Scientist: The target is a DUF4189 domain-containing protein from Stenotrophomonas: MRKLVVLALLSALVSCGGSGPKVWRVVAKQGDFHFVEIDERFAGNADVIGRAVADVCKEKRFCFVGVWSSKDRTPSALPMSDDAVATQLASYRQNTSTGLQKLMLKCGRFAGQDESTCFSD

The starting nanobody, numbered sequentially along its chain, is: QVQLVESGGGLVQAGGSLRLSCAASGFISGLSTMRWYRQAPGKEREWVAAINLLNGSTYYADSVKGRFTISRDNAKNTVYLQMNSLKPEDTAVYYCNVQTLVVLTPNSDYWGQGTQVTVSA

In silico complex, binder last:
């Protein structure tokens, strides 16, 4: 039985299976690729996106994640439509055989962003 | 700015054990991964192990899995590499590295000076 995350404060943002508000969810999976939707209120929050991909890919050898806002249409399969490509907020790749763990954020969507660290398209 | 200092390297006979430490000074975001790399003479630097500071997940290169264990001390901002069943091929300079998962600027990747590990036959 999950306790109500009432007035405790922000630390009550932890979601414990089946209760409490969810900020992100996995909409669909195709192979090792996960289609993740995040609540539009957090679509510009790079830290929330980082938390989402870390959780989704926890303890997995191969893991790929695309992130979309709830205000857009999150795809459920590859290949993605042009609209899904244009609205994608983030792309994450993990391969523990090589040590790869790389999160890329869409240019122009996040505060404090240097153009050398983001993707367009 | 983050500074990383490795320690615990030395000379050990094959089959022996060593424990490396990486002490961090400065602020490290909870969305960071702390990593160990190694470089043998004449070879490229290779990834060894990683720990995600947010959720505690650990990852290992295939060549060390089952022999090496990465862990952290939350109170001391320190990461350890326990190295068991050491082989001469483990001889290398071992480097500590930290990088934030969410990269908004180019200056998110920090390296230590390295510590020498030598495994004699």
């Amino acid at each position: 039985m999950r306790k109500l995350v009432v007035l405790a404060l922000l630390s009550a943002l932890v979601s414990c299976g089946g209760s409490g508000p969810k900020v992100w969810r996995v909409v669909a999976k195709q192979g090792d690729f996960h289609f993740v939707e995040i609540d539009e209120r957090f679509a510009g929050n790079a830290d929330v996106i980082g938390r989402a991909v870390a959780d989704v890919c926890k303890e997995k050898r191969f893991c790929f994640v695309g992130v979309w806002s709830s205000k857009d249409r999150t795809p459920s399969a590859l290949p993605m439509s042009d609209d899904a490509v244009a609205t994608q907020l983030a792309s994450y790749r993990q391969n523990t055989s090589t040590g790869l763990q790389k999160l890329m954020l869409k240019c122009g969507r996040f505060a404090g962003q240097d153009e050398s660290t983001c993707f367009s398209d | 700015q983050v500074q990383l200092v490795e320690s615990g390297g030395g000379l050990v006979q094959a089959g022996g054990s060593l424990r490396l430490s990486c002490a961090a000074s400065g602020f490290i975001s909870g969305l960071s991964t702390m990593r160990w790399y190694r470089q043998a003479p004449g070879k490229e630097r290779e990834w060894v192990a990683a720990i995600n500071l947010l959720n505690g997940s650990t990852y290992y290169a295939d060549s060390v899995k089952g022999r090496f264990t990465i862990s952290r001390d939350n109170a001391k901002n320190t990461v350890y590499l326990q190295m068991n069943s050491l082989k001469p091929e483990d001889t290398a300079v071992y480097y500590c590295n930290v990088q934030t998962l969410v990269v908004l600027t180019p200056n998110s990747d920090y390296w230590g000076q390295g510590t020498q590990v030598t495994v004699s036959a």

Colleague: All structures and outcomes here are computed predictions, with no lab measurement behind them.

Scientist: After N to F at position 55 in CDR2, how well does this nanobody bind?

Colleague: Probably far less well. The binder's N55 hydrogen-bonds to the backbone of target A54 and rests against K58. With phenylalanine, no reliable complex emerges. The ring cannot make that bond and may be too bulky here. The starting design remains the running best.

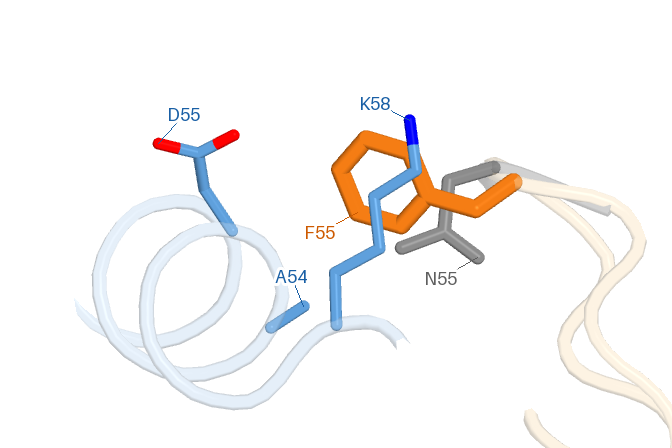
N to F at position 55 near target A54, D55 and K58, with the old side chain gray, the new one orange and target residues blue. The close-ups each come from a single predicted structure, whose polar contacts are dashed; the text goes by what most predictions agree on, which may be fewer bonds.

Scientist: Should I worry about combining L to I at position 31, V to F at 102 and P to I at 106?

Colleague: Yes, binding is predicted to worsen sharply. The binder's L31 in CDR1 lies against target D47 and R51, while in CDR3, V102 meets target A46 and P106 meets D114 and T117. The variant finds no convincing placement and is dropped, though no single swap can be blamed.

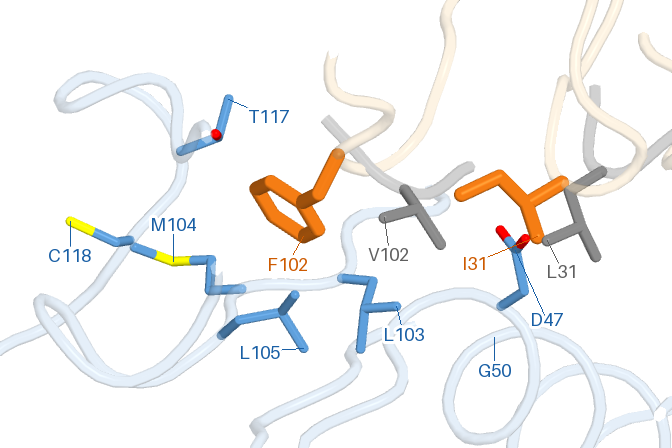
V to F at position 102 and L to I at 31, with target D47, G50, L103, L105 and T117.

Scientist: How does Y to S at position 59 in CDR2 alter the interaction?

Colleague: The predicted interaction is greatly diminished. The binder's Y59 leans on target T96 and hydrogen-bonds to the backbone of target E59. Serine keeps a hydroxyl but probably lacks the reach for either contact. The docking becomes uncertain, so tyrosine stays.

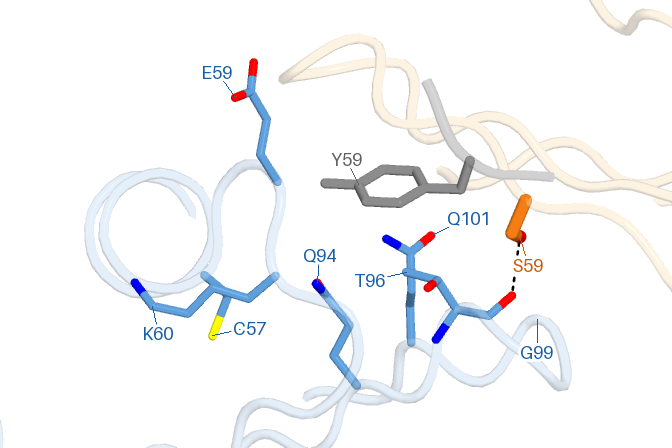
Y to S at position 59, with target E59, Q94 and T96.

Scientist: How well does it bind with G to D at position 30, G to D at 56 and N to E at 107?

Colleague: Probably better than before. None of the original residues holds a steady contact. Now the binder's D30 in CDR1 forms a salt bridge with R51 on a target helix, and binder T33 gains a hydrogen bond to target Q101. D56 in CDR2 and E107 in CDR3 still make no lasting contact. The charge pair is a plausible cause, but it isn't tested alone. All three swaps enter the running best.

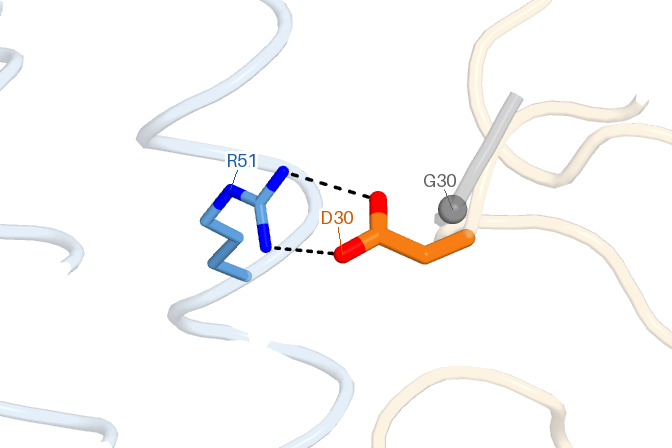
G to D at position 30, with target R51.

Scientist: Could V to M at position 102 wreck binding?

Colleague: Yes, a large loss is predicted. The binder's V102 sits against A46 on the target helix, and methionine leaves no dependable binding mode. Both are hydrophobic, so this spot probably suits a short side chain better than a long one. Valine stays.

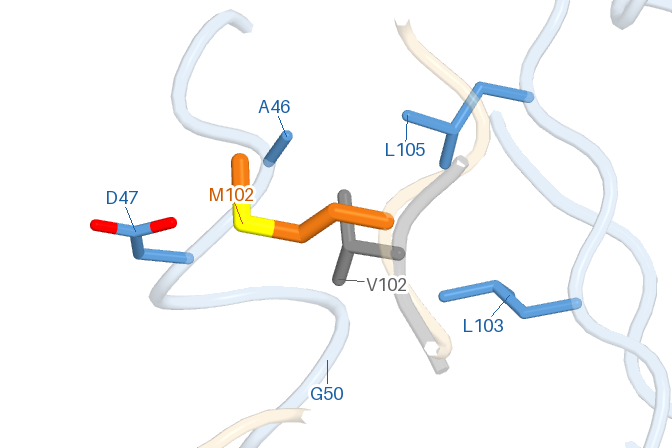
V to M at position 102, with target A46, D47, G50, L103 and L105.

Scientist: What do L to T at position 54, S to R at 57 and Y to P at 59 do together?

Colleague: They greatly weaken the predicted interaction. In the running best's CDR2, L54 lies against target R51, S57 grazes target K58 and E59, and Y59 rests on target T96. The variant has no trustworthy placement and is discarded. Arginine might repel target K58, and proline removes the ring and constrains the backbone, but their effects can't be separated.

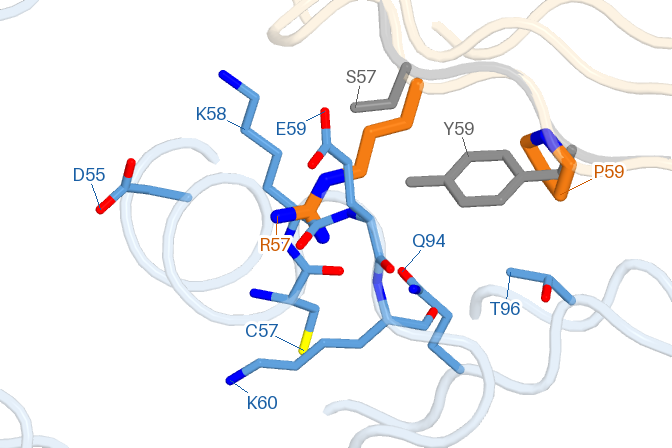
Y to P at position 59 and S to R at 57, laid onto the earlier design's pose, with target K58, E59 and T96.

Scientist: How well does it bind after L to I at position 31 alone?

Colleague: Probably less well. In the running best, L31 covers target D47, G50 and R51. Isoleucine keeps D47 and R51 but misses G50, and binder T33 loses its bond to target Q101. Branching nearer the backbone seems to fit less snugly into the hollow a glycine leaves on a helix. Leucine is retained.

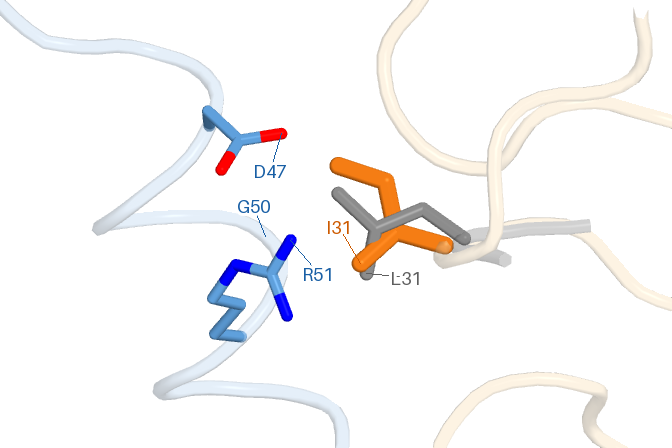
L to I at position 31, with target D47, G50 and R51.

Scientist: Is Q to H at position 99 in CDR3 cause for concern?

Colleague: Yes, binding is predicted to worsen. The binder's Q99 has no steady partner, whereas histidine hydrogen-bonds to the backbone of target Q101. However, binder L104 loses its backbone hydrogen bond to target T117. A new bond at the loop's base may cost a more useful one farther along, so glutamine stays.

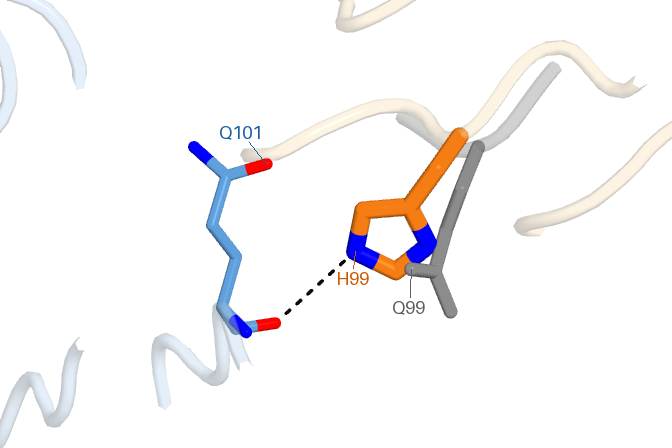
Q to H at position 99, with target Q101.

Scientist: How does L to Y at position 31 change the interaction?

Colleague: It is much diminished in the prediction. The binder's leucine fits against target D47, G50 and R51, but tyrosine yields no credible complex. Its large, rigid ring probably crowds the helix. The running best is unchanged.

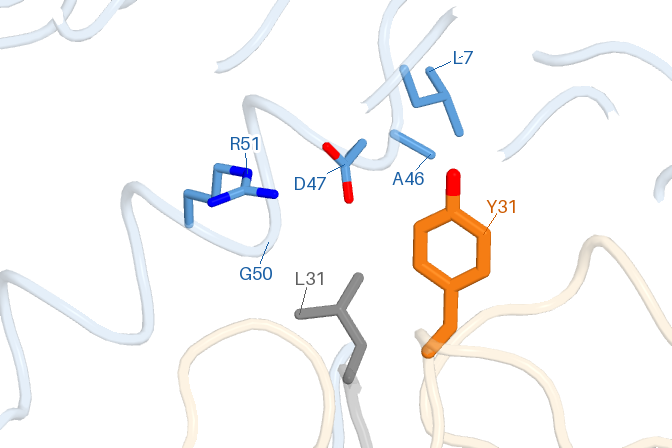
L to Y at position 31, with target A46, D47, G50 and R51.

Scientist: After R to L at position 35 in CDR1, how well does it bind?

Colleague: Probably less well than before. The binder's R35 hydrogen-bonds to Q101 on a target strand. Leucine is shorter, has no polar group and makes no lasting contact, which likely explains the decline. Arginine is kept.

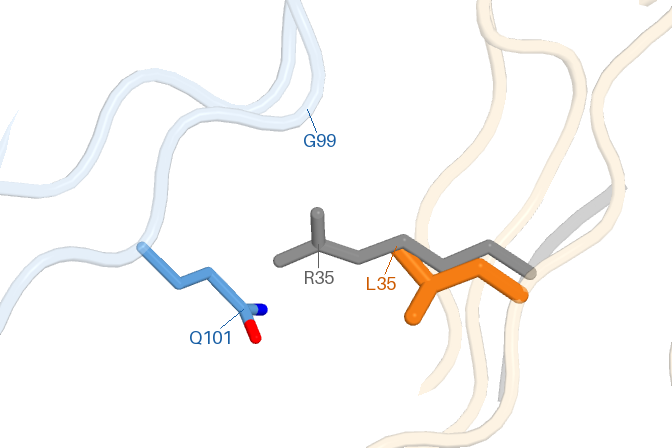
R to L at position 35, with target G99 and Q101.

Scientist: Should I worry about S to E at position 57, Y to H at 59 and L to F at 101 together?

Colleague: Yes, predicted binding falls steeply. Beforehand, the binder's S57 skims target K58 and E59, Y59 rests on target T96, and L101 in CDR3 nestles against target G50, Y92 and L103. Afterward, no placement is convincing. Phenylalanine may overfill that hydrophobic patch, but the other swaps could be responsible. None is kept.

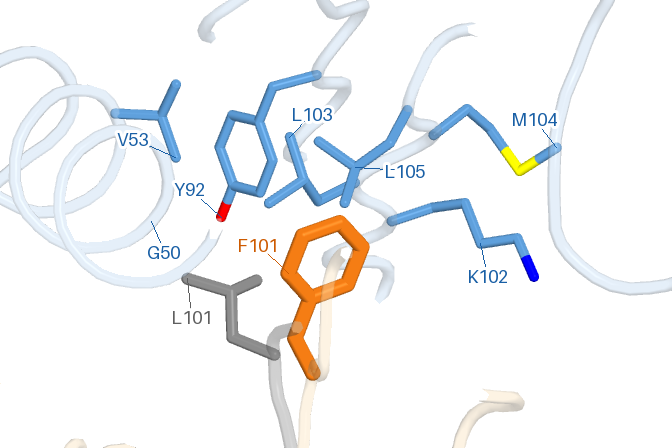
L to F at position 101, laid onto the earlier design's pose, with target G50, V53, Y92 and L103.

Scientist: What does T to P at position 100 in CDR3 do to the interaction?

Colleague: The predicted interaction is greatly enhanced. Neither residue steadily touches the target, so contacts don't explain it. Proline restricts the backbone and may hold the neighboring binder residues L101 and V102 in a useful shape. This variant becomes the running best.

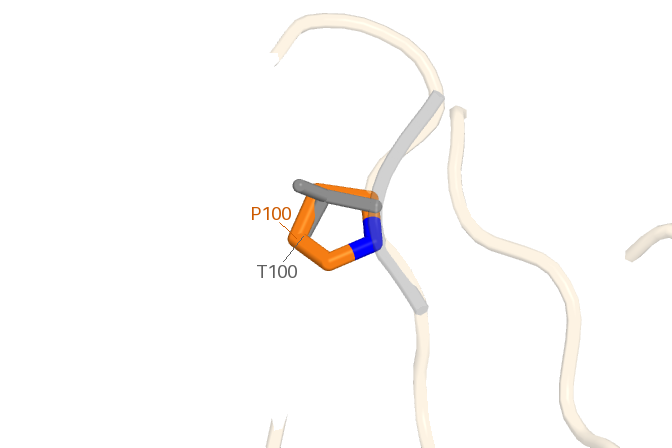
T to P at position 100, with no target residue close enough to draw.

Scientist: How well does it bind after N to E at position 52 in CDR2?

Colleague: Probably better. The binder's N52 only brushes target A54, while the longer glutamate hydrogen-bonds to target Q101, whose amide can donate to a carboxylate. Binder Y59 now lies against target E59 and regains the bond to its backbone, and framework D62 recovers a salt bridge with target R61. Those gains apparently outweigh losing binder T33's bond to target Q101 and binder L54's packing against target R51. E52 joins the running best.

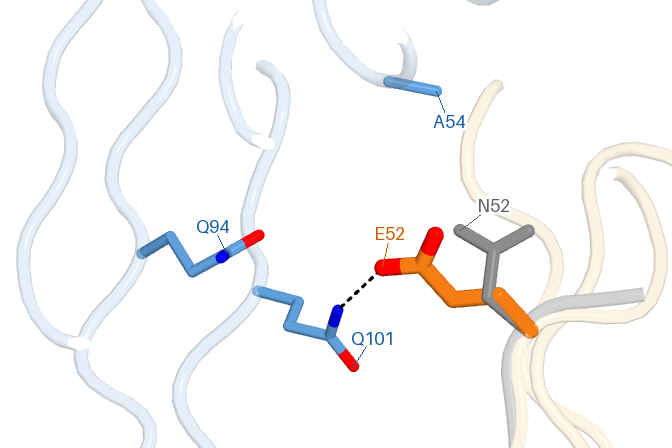
N to E at position 52, with target A54, Q94 and Q101.

Scientist: Might L to K at position 104 in CDR3 damage binding?

Colleague: Yes, it is expected to weaken. The binder's L104 uses its backbone to hydrogen-bond with target D114 and T117. Lysine preserves those bonds, adds one to the backbone of target A111 and touches G112. The contacts don't explain the loss, though confining a flexible, charged side chain may be costly. Leucine stays.

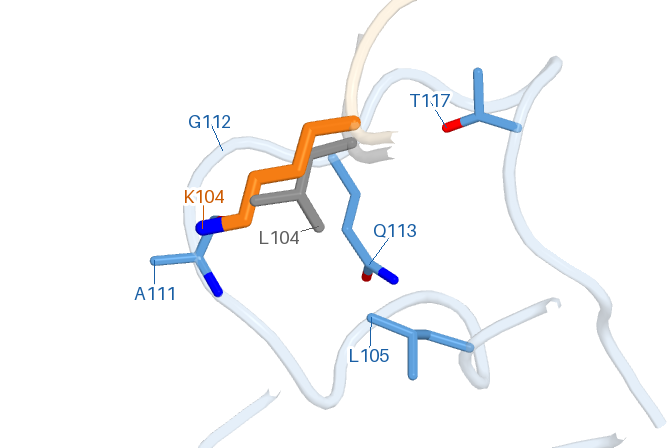
L to K at position 104, with target A111, G112, Q113 and T117.

Scientist: How does L to S at position 54 affect the interaction?

Colleague: The predicted interaction is greatly diminished. By now the binder's L54 only grazes target R51 and A54. Serine holds no steady contact, and the nanobody shifts on the target. Leucine's bulk may help seat CDR2 despite its light touch, so it is retained.

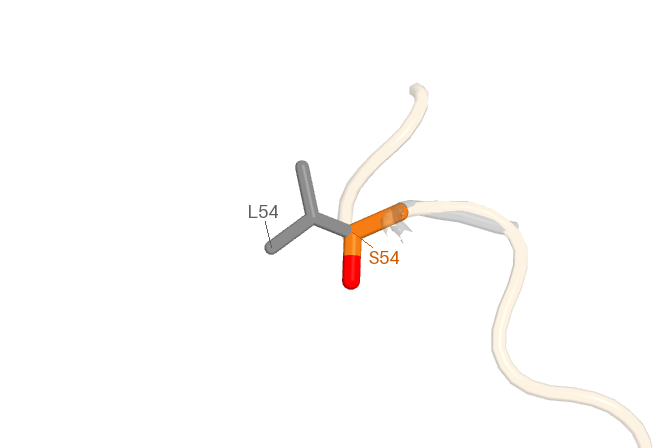
L to S at position 54, with the old binder laid onto the new pose and no target residue close enough to draw.

Scientist: After L to G at position 31, how well does it bind?

Colleague: Probably far less well. Glycine removes the binder side chain covering target D47, G50 and R51, and no reliable complex remains. Taken with isoleucine and tyrosine, this suggests that both size and shape matter here. L31 stays.

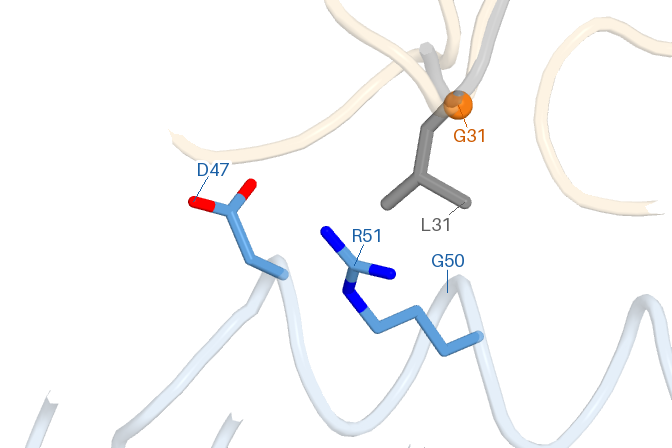
L to G at position 31, with target D47, G50 and R51.

Scientist: Should Y to L at position 59 worry me?

Colleague: Yes, binding is predicted to worsen greatly. The binder's leucine still meets target T96, but loses tyrosine's packing and backbone bond with target E59. Binder T33 regains its bond to target Q101, yet that doesn't compensate. Hydrophobic contact alone seems insufficient, so the swap is dropped.

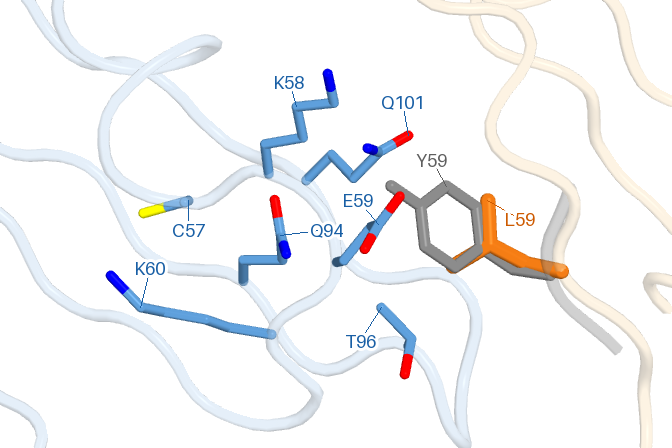
Y to L at position 59, with target E59, Q94 and T96.

Scientist: And how does Y to D at position 59 alter the interaction?

Colleague: It is sharply diminished in the prediction, with no dependable docking. Aspartate on the binder is probably too short to replace tyrosine's contacts with target E59 and T96, and its charge may repel that glutamate. Tyrosine stays.

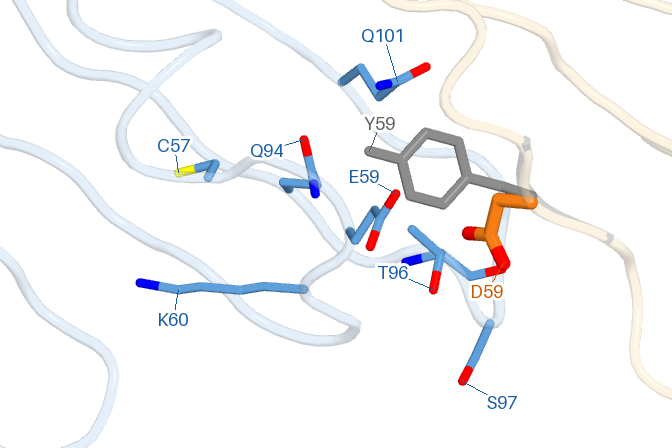
Y to D at position 59, laid onto the earlier design's pose, with target E59, K60 and T96.

Scientist: Which design comes out best overall?

Colleague: The one carrying D30, E52, D56, P100 and E107. It has a confidently modelled interface and is predicted to bind far better than the start. Its sequence is: QVQLVESGGGLVQAGGSLRLSCAASGFISDLSTMRWYRQAPGKEREWVAAIELLNDSTYYADSVKGRFTISRDNAKNTVYLQMNSLKPEDTAVYYCNVQPLVVLTPESDYWGQGTQVTVSA

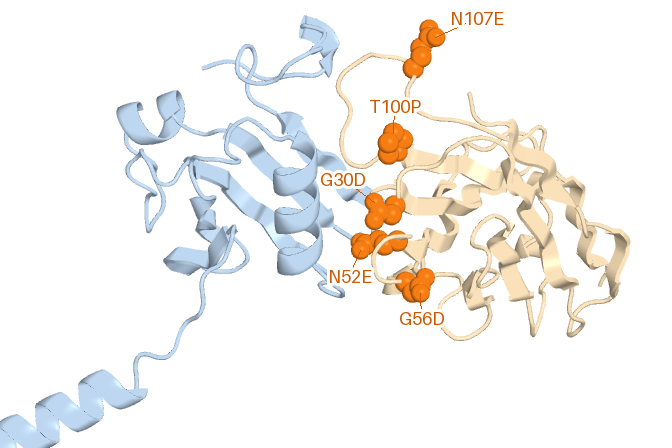
The whole final complex, with the target pale blue, the binder pale orange and side chains that differ from the start as orange spheres.

Scientist: So what does this target want from a binder?

Colleague: The predictions favor closely fitting aliphatic side chains on the target helix: binder L31 over target D47, G50 and R51, binder V102 against target A46, and binder L101 where target G50 meets Y92 and L103. They favor proline at binder position 100, perhaps for loop shape. Farther along CDR3, V103, P106 and the backbone of L104 engage the target around D114 and T117.

Target Q101 suits long polar partners, here binder R35 and E52. Binder position 59 favors tyrosine, whose ring and hydroxyl can span target T96 and E59, with framework W47 covering target T96, T98 and G99. Acidic binder residues D30 and D62 pair with target R51 and R61, though neither is tested alone.

The predictions argue against reshaping binder L31, lengthening V102, shrinking L54, putting phenylalanine at 55, or replacing R35 or Y59. They also warn against judging a swap by its new contacts alone: binder H99 and K104 each add a hydrogen bond, yet both are predicted to bind less well.